Engineer: The target is the DNA primase/nucleoside triphosphatase C-terminal domain-containing protein from Micrococcaceae.

Target sequence: MPTSHITQFLLEATIPDQTQEPLGSDCLYGLYTSWCILHRISPLEARHFRDALQHHGVEPGKNRRRIAGPAAADYIISSYPPFSSNTL

Starting minibinder sequence: SPMSDAEAKAKIAELKRLADGYDAELAKLPVGSPEWKATFRRRSADLSALLGDSGNSLPRVTKRARAQ

In silico complex, binder last:
């Protein structure tokens, strides 16, 4: 299983932070797919991504992390309701 | 307490405006050219800086991957 890109994703798009609420699995996967787009990588299926996260010791609901980097920005922009493109 | 709805909307609008500006610049450049790559790196850096810590106070909206 090519798990090295999961390590890079976690390093570039997240920062461990024990003061933060855990990230949900949908948020993690959405962030991951945004990161994959930036790097021109085909994302794993959600279930295979979840298995890879467990292998890296990142459990859904216990993974206290901040989102970070350009992938986080792209994730937020693409996930928010489209009305924001019309304002001003 | 976390960012209000109005503050969140304003931050997201700001992020989108910045990204749209850079994306318009990128569209004028040959993909993969030195200028394109430099502009893309600046886009990444400026979006990251603008997002800052506030991304963790924004509503978490899942970018939906297609379910099997």
């Amino acid at each position: 299983m090519p798990t090295s890109h999961i390590t890079q994703f976690l390093l570039e798009a997240t920062i461990p932070d024990q003061t933060q609420e855990p990230l949900g699995s949908d948020c993690l996967y959405g962030l991951y797919t945004s990161w994959c787009i930036l790097h021109r990588i085909s994302p794993l299926e959600a279930r295979h991504f979840r298995d890879a996260l467990q292998h890296h010791g990142v459990e859904p609901g216990k993974n206290r992390r901040r989102i970070a980097g350009p992938a986080a920005a792209d994730y937020i922009i693409s996930s928010y309701p489209p009305f924001s493109s019309n304002t001003l | 307490s976390p960012m209000s709805d109005a503050e969140a909307k304003a931050k997201i609008a700001e992020l989108k405006r910045l990204a749209d500006g850079y994306d318009a610049e990128l569209a004028k450049l040959p993909v993969g050219s030195p200028e394109w790559k430099a502009t893309f790196r600046r886009r990444s850096a400026d979006l990251s800086a603008l997002l800052g810590d506030s991304g963790n106070s924004l509503p978490r909206v899942t970018k939906r991957a297609r379910a099997q």

Analyst: All structures and outcomes here are computed predictions, and none has been confirmed by experiment.

Engineer: The first round makes the binder swaps Leu15→Arg/Lys63→Phe. What happens?

Analyst: Leu15, in the first helix, rests against target Ile77, while Lys63, in the third, has no lasting contact. Predicted affinity decreases sharply, and the binder can no longer be placed reliably. Putting a charge against Ile77 is a plausible cause, though either swap could contribute. The starting design remains the parent sequence.

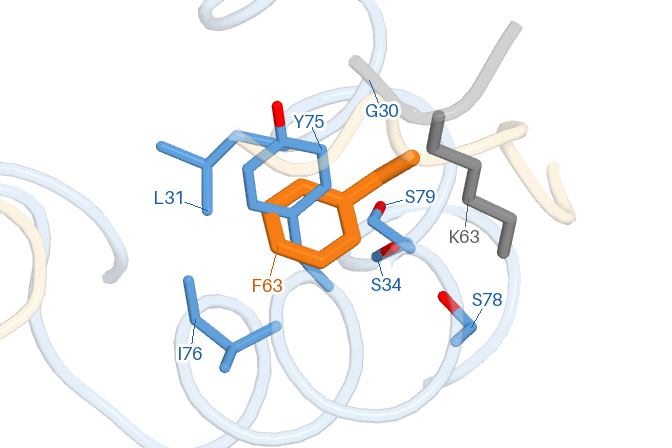
Lys63→Phe is overlaid on the earlier pose near target Tyr75, Ile76 and Ser79, with the old side chain gray, the new one orange and target residues blue. Throughout, dashed lines are the polar contacts of just the one model drawn; the description keeps to bonds found in a majority of the models.

Engineer: What about Arg43→Lys/Thr62→Lys?

Analyst: Arg43, in the second helix, forms a salt bridge with target Asp74, and Thr62 has no regular partner. Predicted affinity is essentially unchanged, so the parent sequence stays. Neither lysine engages the target, but the binder shifts and its Lys16 meets target Ile77. The salt bridge appears dispensable, perhaps because other contacts compensate.

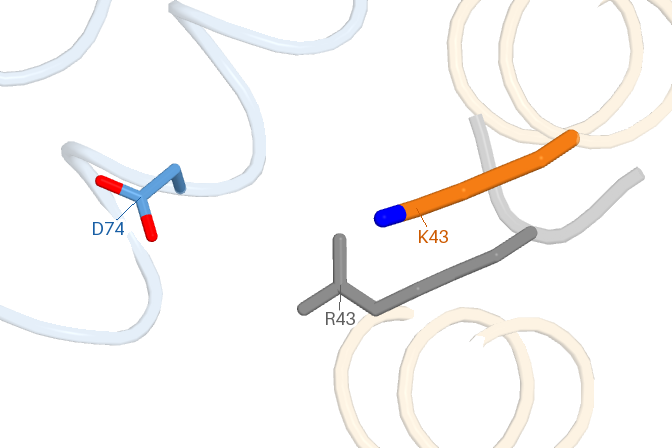
Arg43→Lys is shown beside target Asp74.

Engineer: How does Leu58→Lys/Lys63→Tyr fare?

Analyst: Both sit in the third helix, where Leu58 lies against target Ile76 and Lys63 is free. There is a large decrease in predicted affinity, and no dependable binding arrangement emerges. A charged lysine probably suits the hydrophobic surface of Ile76 poorly, although the tyrosine's effect cannot be separated.

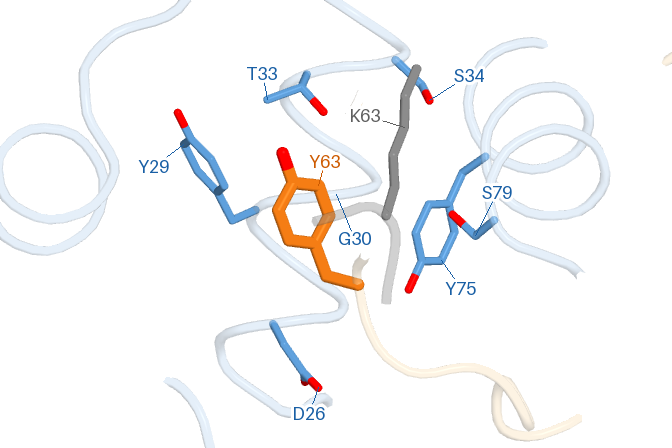
Lys63→Tyr appears with target Asp26, Tyr29, Tyr75 and Ser79.

Engineer: And Leu51→Tyr/Arg60→Tyr?

Analyst: Leu51, in the second helix, covers target Ala72 and Ala73, while Arg60 makes no consistent contact. Predicted affinity holds level, and neither swap is kept. In a shifted pose, Tyr51 retains both alanines and adds target Ile67, and Tyr60 reaches target Ile76. There seems to be room for these rings, but extra contact brings no clear benefit.

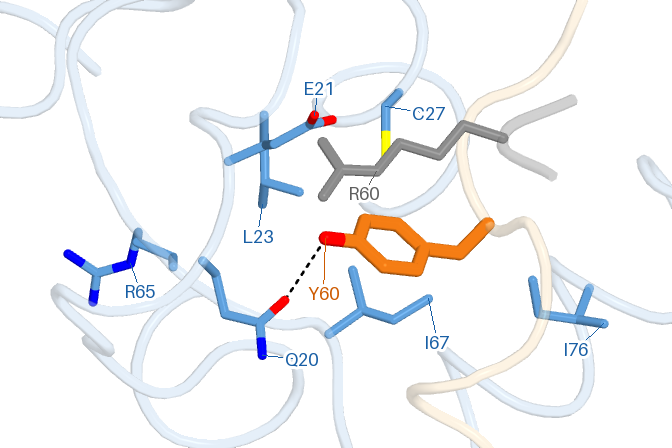
Arg60→Tyr is drawn among target Leu23, Cys27, Ile67 and Ile76.

Engineer: What comes of Ala38→Glu/Ala65→Val?

Analyst: Neither alanine, one in the second helix and one in the third, engages the target. Predicted affinity increases, and this becomes the parent sequence. Glu38 still has no partner, and Val65 only grazes target Asp26, so their own contacts explain little. The gain may come from a changed pose, which brings binder Lys16, Leu51 and Val61 against target Ile77, Ile76 and Tyr75, respectively.

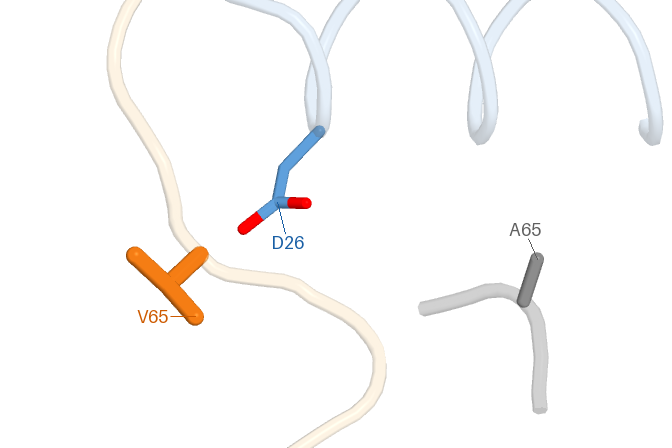
Ala65→Val is shown near target Asp26, with the old binder overlaid on the new pose.

Engineer: On that parent sequence, what does Leu58→Ser/Arg60→His do?

Analyst: Leu58 now touches target Ile76 and Tyr80, while Arg60 remains unengaged. Predicted affinity hardly moves, so the pair is left behind. Ser58 gives up the leucine's contacts, but His60 settles against target Ile76, Ser79 and Tyr80, hydrogen bonding to Ser79 and the Ile76 backbone. The histidine may replace what the leucine provides.

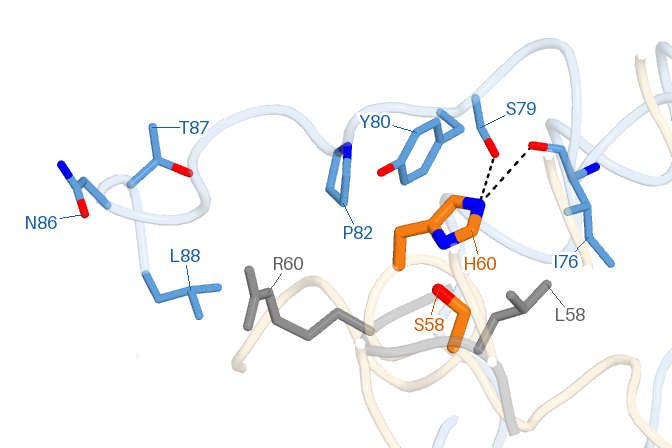
Leu58→Ser/Arg60→His is pictured with target Ile76, Ser79 and Tyr80.

Engineer: What follows from Leu58→Lys/Arg64→Ser?

Analyst: Leu58 has those same hydrophobic partners, and Arg64 leans on target Pro81 while hydrogen bonding to the backbone of target Ser79. Predicted affinity decreases steeply, leaving the binder's placement uncertain. Lysine at position 58 again accompanies a large loss, suggesting that its charge is unwelcome, though removing the arginine could also matter.

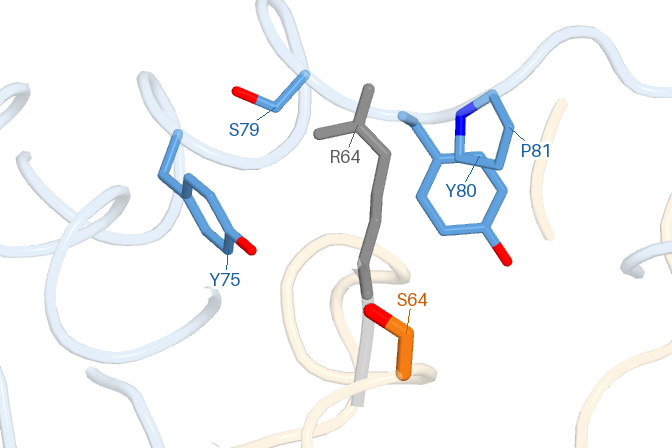
Arg64→Ser is overlaid on the earlier pose beside target Tyr75, Ser79, Tyr80 and Pro81.

Engineer: How about Lys9→Met/Leu15→Phe, in the first helix?

Analyst: Lys9 lies along target Phe83, and Leu15 against target Ile77. The result is a large decrease in predicted affinity. Met9 meets target Tyr80 and Phe15 spans target Ala73 and Ile77, but binder Lys16 loses Ile77, and binder Leu51 trades target Ala72 and Ile76 for Ala68. The bulkier ring may disturb neighboring packing, though the methionine could share responsibility.

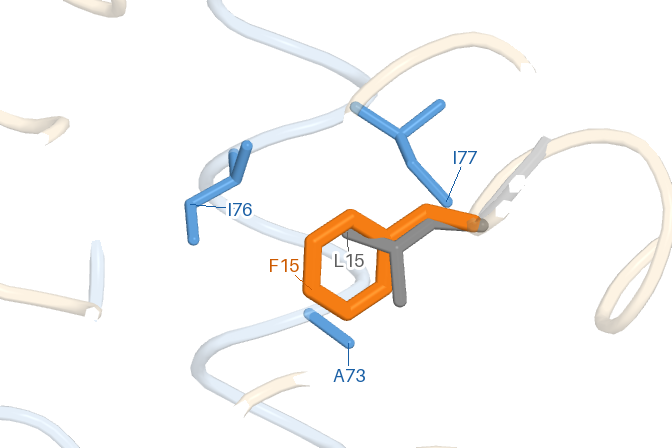
Leu15→Phe appears beside target Ala73, Ile76 and Ile77.

Engineer: And Lys9→Ala/Thr62→Val?

Analyst: Lys9 again starts on target Phe83. In this parent sequence, Thr62 touches target Leu23 and shares a backbone hydrogen bond with target Gly24. Predicted affinity increases greatly, and both swaps carry forward. The binder repositions, with Val62 against target Ile76, Ser79 and Tyr80, Ala9 just brushing Tyr80, and binder Lys16 reaching Phe83. Replacing threonine's hydroxyl with a methyl plausibly suits that largely hydrophobic patch, but the two swaps cannot be credited separately.

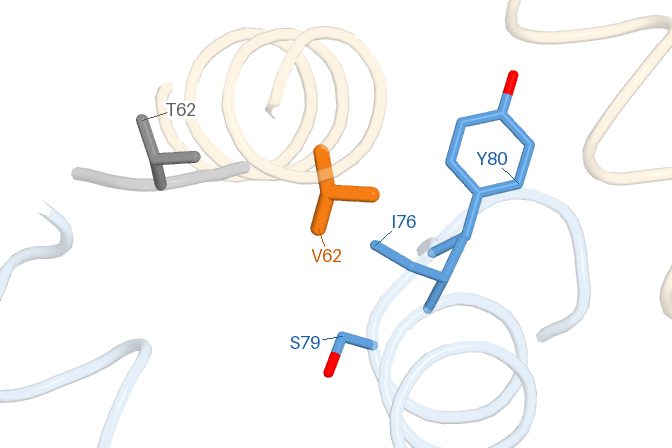
Thr62→Val is shown with target Ile76, Ser79 and Tyr80, with the old binder overlaid on the new pose.

Engineer: What is the effect of Gly55→Tyr/Asn56→Phe?

Analyst: Early in the third helix, Gly55 skims target Gln20, Arg66 and Ile67. Asn56 rests on target Arg66 and hydrogen bonds with target Gln20 and the backbone of target Glu21, Arg65 and Ile67. Predicted affinity decreases greatly. The pose changes, putting Tyr55 on Gln20 and Phe56 on target Ile76 and Tyr80. A phenyl ring cannot reproduce asparagine's hydrogen bonds, which likely contributes.

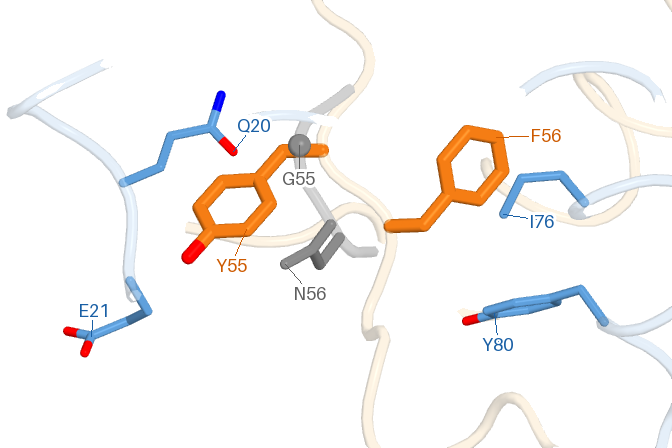
Gly55→Tyr/Asn56→Phe appears with target Gln20, Glu21, Ile76 and Tyr80, with the old binder overlaid on the new pose.

Engineer: Where does Ala19→Thr/Asn56→Ser lead?

Analyst: Ala19, in the first helix, lightly touches target Ile77, and Asn56 holds the polar network just described. Predicted affinity decreases. Thr19 makes only glancing contact with target Asp74 and Ile77. Ser56 hydrogen bonds to target Gln20 and still touches target Arg66, but the bonds to the target backbone disappear. Serine may be too short to fill asparagine's place.

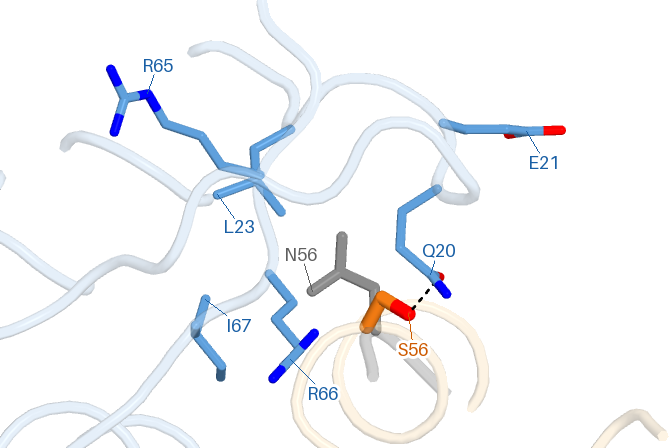
Asn56→Ser is drawn among target Gln20, Glu21, Arg65, Arg66 and Ile67.

Engineer: The next round is Lys16→Arg/Arg66→Ala. How does it go?

Analyst: Lys16 contacts target Ile77 and Phe83. The binder's own Arg66 sits against target Pro81 and hydrogen bonds to the backbone of target Ser79. Predicted affinity decreases sharply. Arg16 gains hydrogen bonds to the backbone of target Ile77 and Tyr80, but Ala66 is disengaged. As the pose shifts, binder Ile12 loses Phe83 and binder Asn56 loses part of its network. These losses seem to outweigh the new bonds.

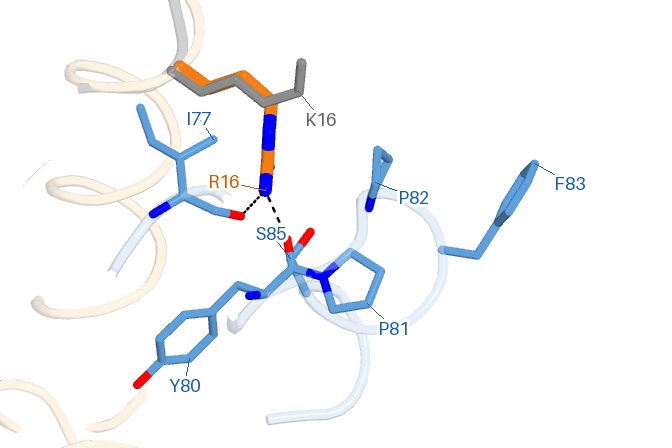
Lys16→Arg is pictured near target Ile77, Tyr80, Pro82 and Phe83.

Engineer: What about Ala13→Ser/Asn56→Leu?

Analyst: Ala13 only brushes target Phe83, while Asn56 bonds with target Gln20 and the nearby target backbone. Predicted affinity decreases by a wide margin, with no trustworthy pose. Leucine is close to asparagine in size but lacks its amide, so lost polarity is the likelier explanation.

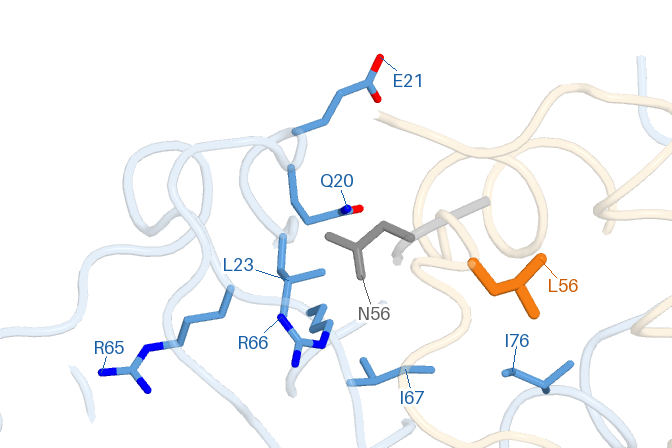
Asn56→Leu is shown with target Gln20, Glu21, Arg65, Arg66 and Ile67.

Engineer: And Arg43→Trp/Leu51→Phe?

Analyst: Arg43 pairs with target Asp74, and Leu51 now sits on target Ala68. A large decrease in predicted affinity follows, and the complex has no reliable arrangement. Earlier rounds tolerate both losing the salt bridge and placing a ring at position 51, so tryptophan's bulk is a reasonable suspect, although the parent sequence has changed since then.

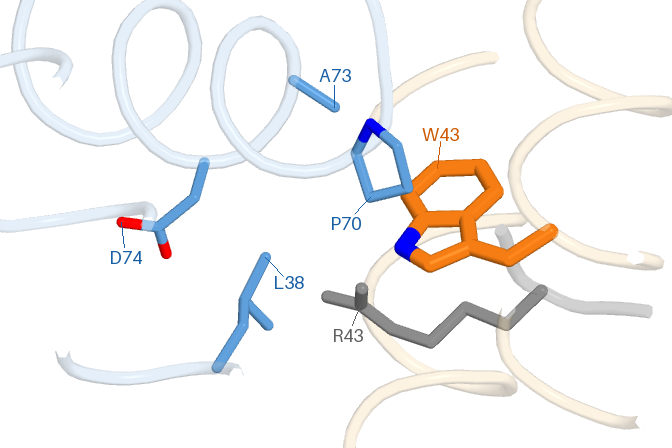
Arg43→Trp appears among target Leu38, Pro70, Ala73 and Asp74.

Engineer: How does Val31→Arg/Leu58→Met turn out?

Analyst: Val31, in the loop between the first two helices, grazes target Arg40, and Leu58 rests on target Ile76. Predicted affinity decreases strongly. Arg31 puts its positive charge beside that of Arg40. Met58 keeps Ile76, but the binder shifts and its Ile12 and Lys16 leave target Phe83. Charge repulsion is a likely factor, without clearing the methionine.

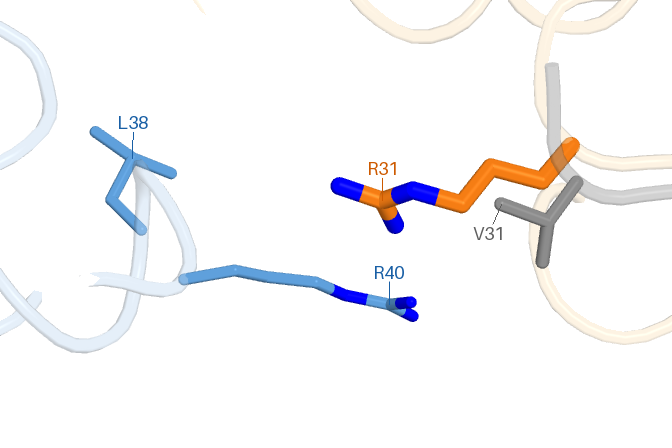
Val31→Arg is drawn beside target Leu38 and Arg40.

Engineer: What happens with Ser44→Asp/Asn56→Asp?

Analyst: Ser44, in the second helix, touches target Pro70, and Asn56 has its usual hydrogen bonds. Predicted affinity stays about the same, and the parent sequence is retained. Asp44 keeps Pro70. Asp56 lies against target Gln20 and Arg66 without those bonds, while binder Gly55 gains a backbone hydrogen bond to target Ile67. That bond, along with an asparagine-like shape and a negative charge near the arginine, may compensate.

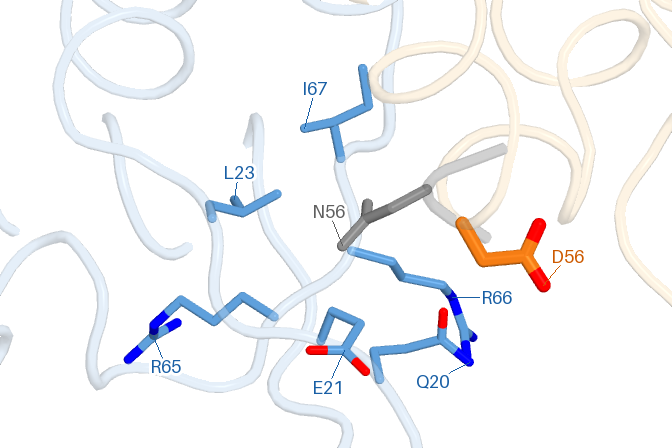
Asn56→Asp is pictured with target Gln20, Arg65, Arg66 and Ile67.

Engineer: And Pro59→Leu/Val61→Phe?

Analyst: In the third helix, Pro59 contacts target Ile67 and Ile76, while Val61 currently has no stable partner. Predicted affinity increases, making this the parent sequence. Leu59 nestles against target Cys27, Ile67 and Tyr75, and Phe61 meets target Tyr80. Fuller hydrophobic coverage probably helps, through either swap or both, even as binder Val62 leaves Ile76.

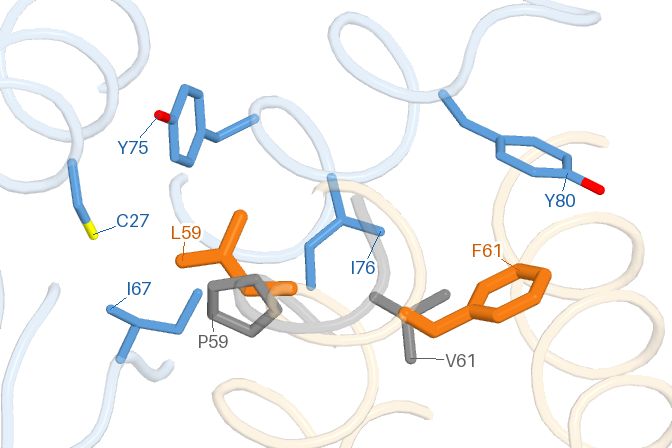
Pro59→Leu/Val61→Phe is shown with target Cys27, Ile67, Tyr75, Ile76 and Tyr80.

Engineer: What does Ser48→Ala/Val65→Leu do?

Analyst: Ser48 skims target Gly69 and Pro70, and Val65 now lies against target Tyr80 and Pro81. There is no appreciable change in predicted affinity, so neither is adopted. Ala48 settles onto Gly69, Leu65 keeps the valine's partners, and binder Leu47 loses Pro70. Valine apparently already supplies enough hydrophobic surface at position 65.

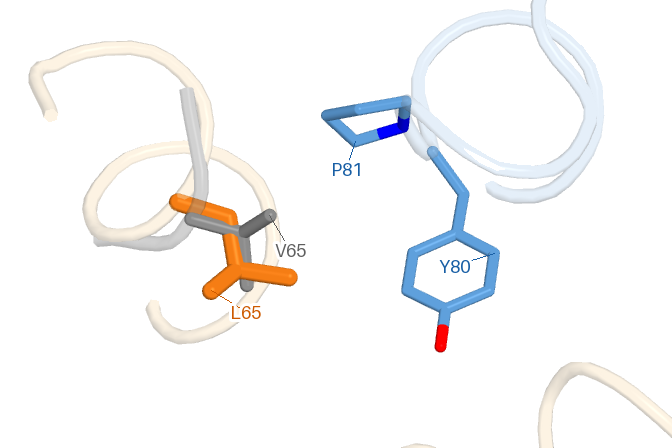
Val65→Leu appears beside target Tyr80 and Pro81.

Engineer: How about Gly21→Glu/Phe40→Met?

Analyst: Gly21, in the first helix, has no persistent contact, and Phe40, in the second, leans on target Leu38. Predicted affinity remains much the same, and the parent sequence stands. Glu21 finds no partner and Met40 only brushes Leu38, suggesting that close aromatic packing there is not essential.

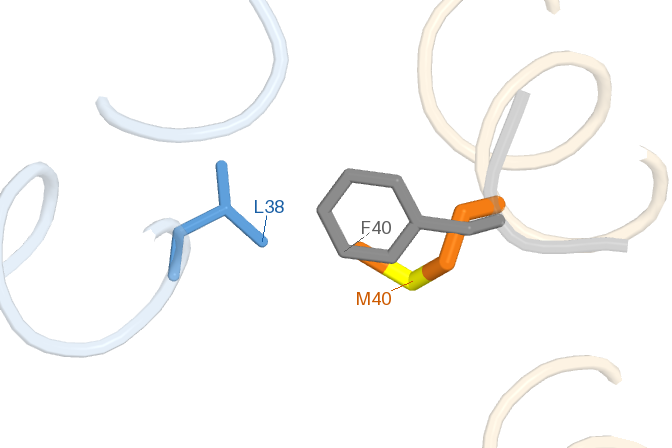
Phe40→Met is drawn next to target Leu38.

Engineer: Which design comes out best overall?

Analyst: The one combining Ala38→Glu/Ala65→Val, Lys9→Ala/Thr62→Val and Pro59→Leu/Val61→Phe. Its predicted affinity increases greatly over the start, and its interface is modelled with confidence.

Final sequence: SPMSDAEAAAKIAELKRLADGYDAELAKLPVGSPEWKETFRRRSADLSALLGDSGNSLLRFVKRVRAQ

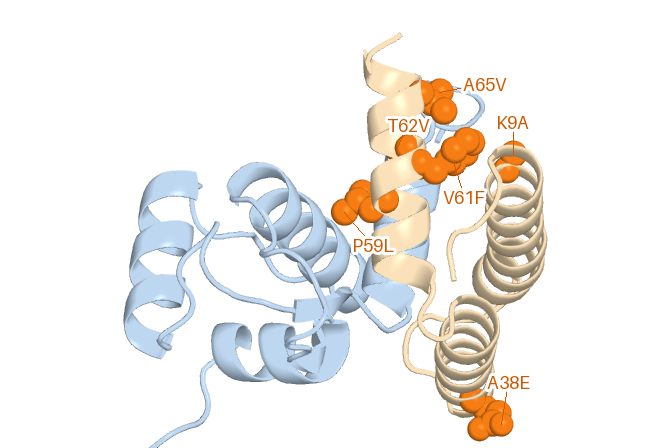
The whole final complex shows the target in pale blue and the binder in pale orange, with side chains that differ from the start as orange spheres.

Engineer: What does this target want from a binder?

Analyst: The predictions favor hydrophobic coverage of the target's stretch from Tyr75 to Phe83. From the binder's first helix, Ile12, Leu15 and Lys16 together cover target Ile76, Ile77, Tyr80 and Phe83. From its third, Leu58 meets target Ile76, Leu59 reaches target Cys27, Ile67 and Tyr75, and Phe61, Val62 and Val65 gather around target Tyr80. Along its second, Ser44, Leu47 and Leu51 cover the target's small residues from Ala68 to Ala73.

They also favor a compact polar residue at binder position 56, either asparagine or, alongside Asp44, aspartate. Binder Arg66, bonded to the target backbone at Ser79, looks worth keeping, whereas binder Phe40 and the Arg43 salt bridge seem more negotiable.

Because the swaps come in pairs, the warnings are inferences. On the binder, the predictions argue against lysine at 58, arginine or phenylalanine at 15, hydrophobic residues or serine at 56, tryptophan at 43, and a positive charge at 31 facing target Arg40.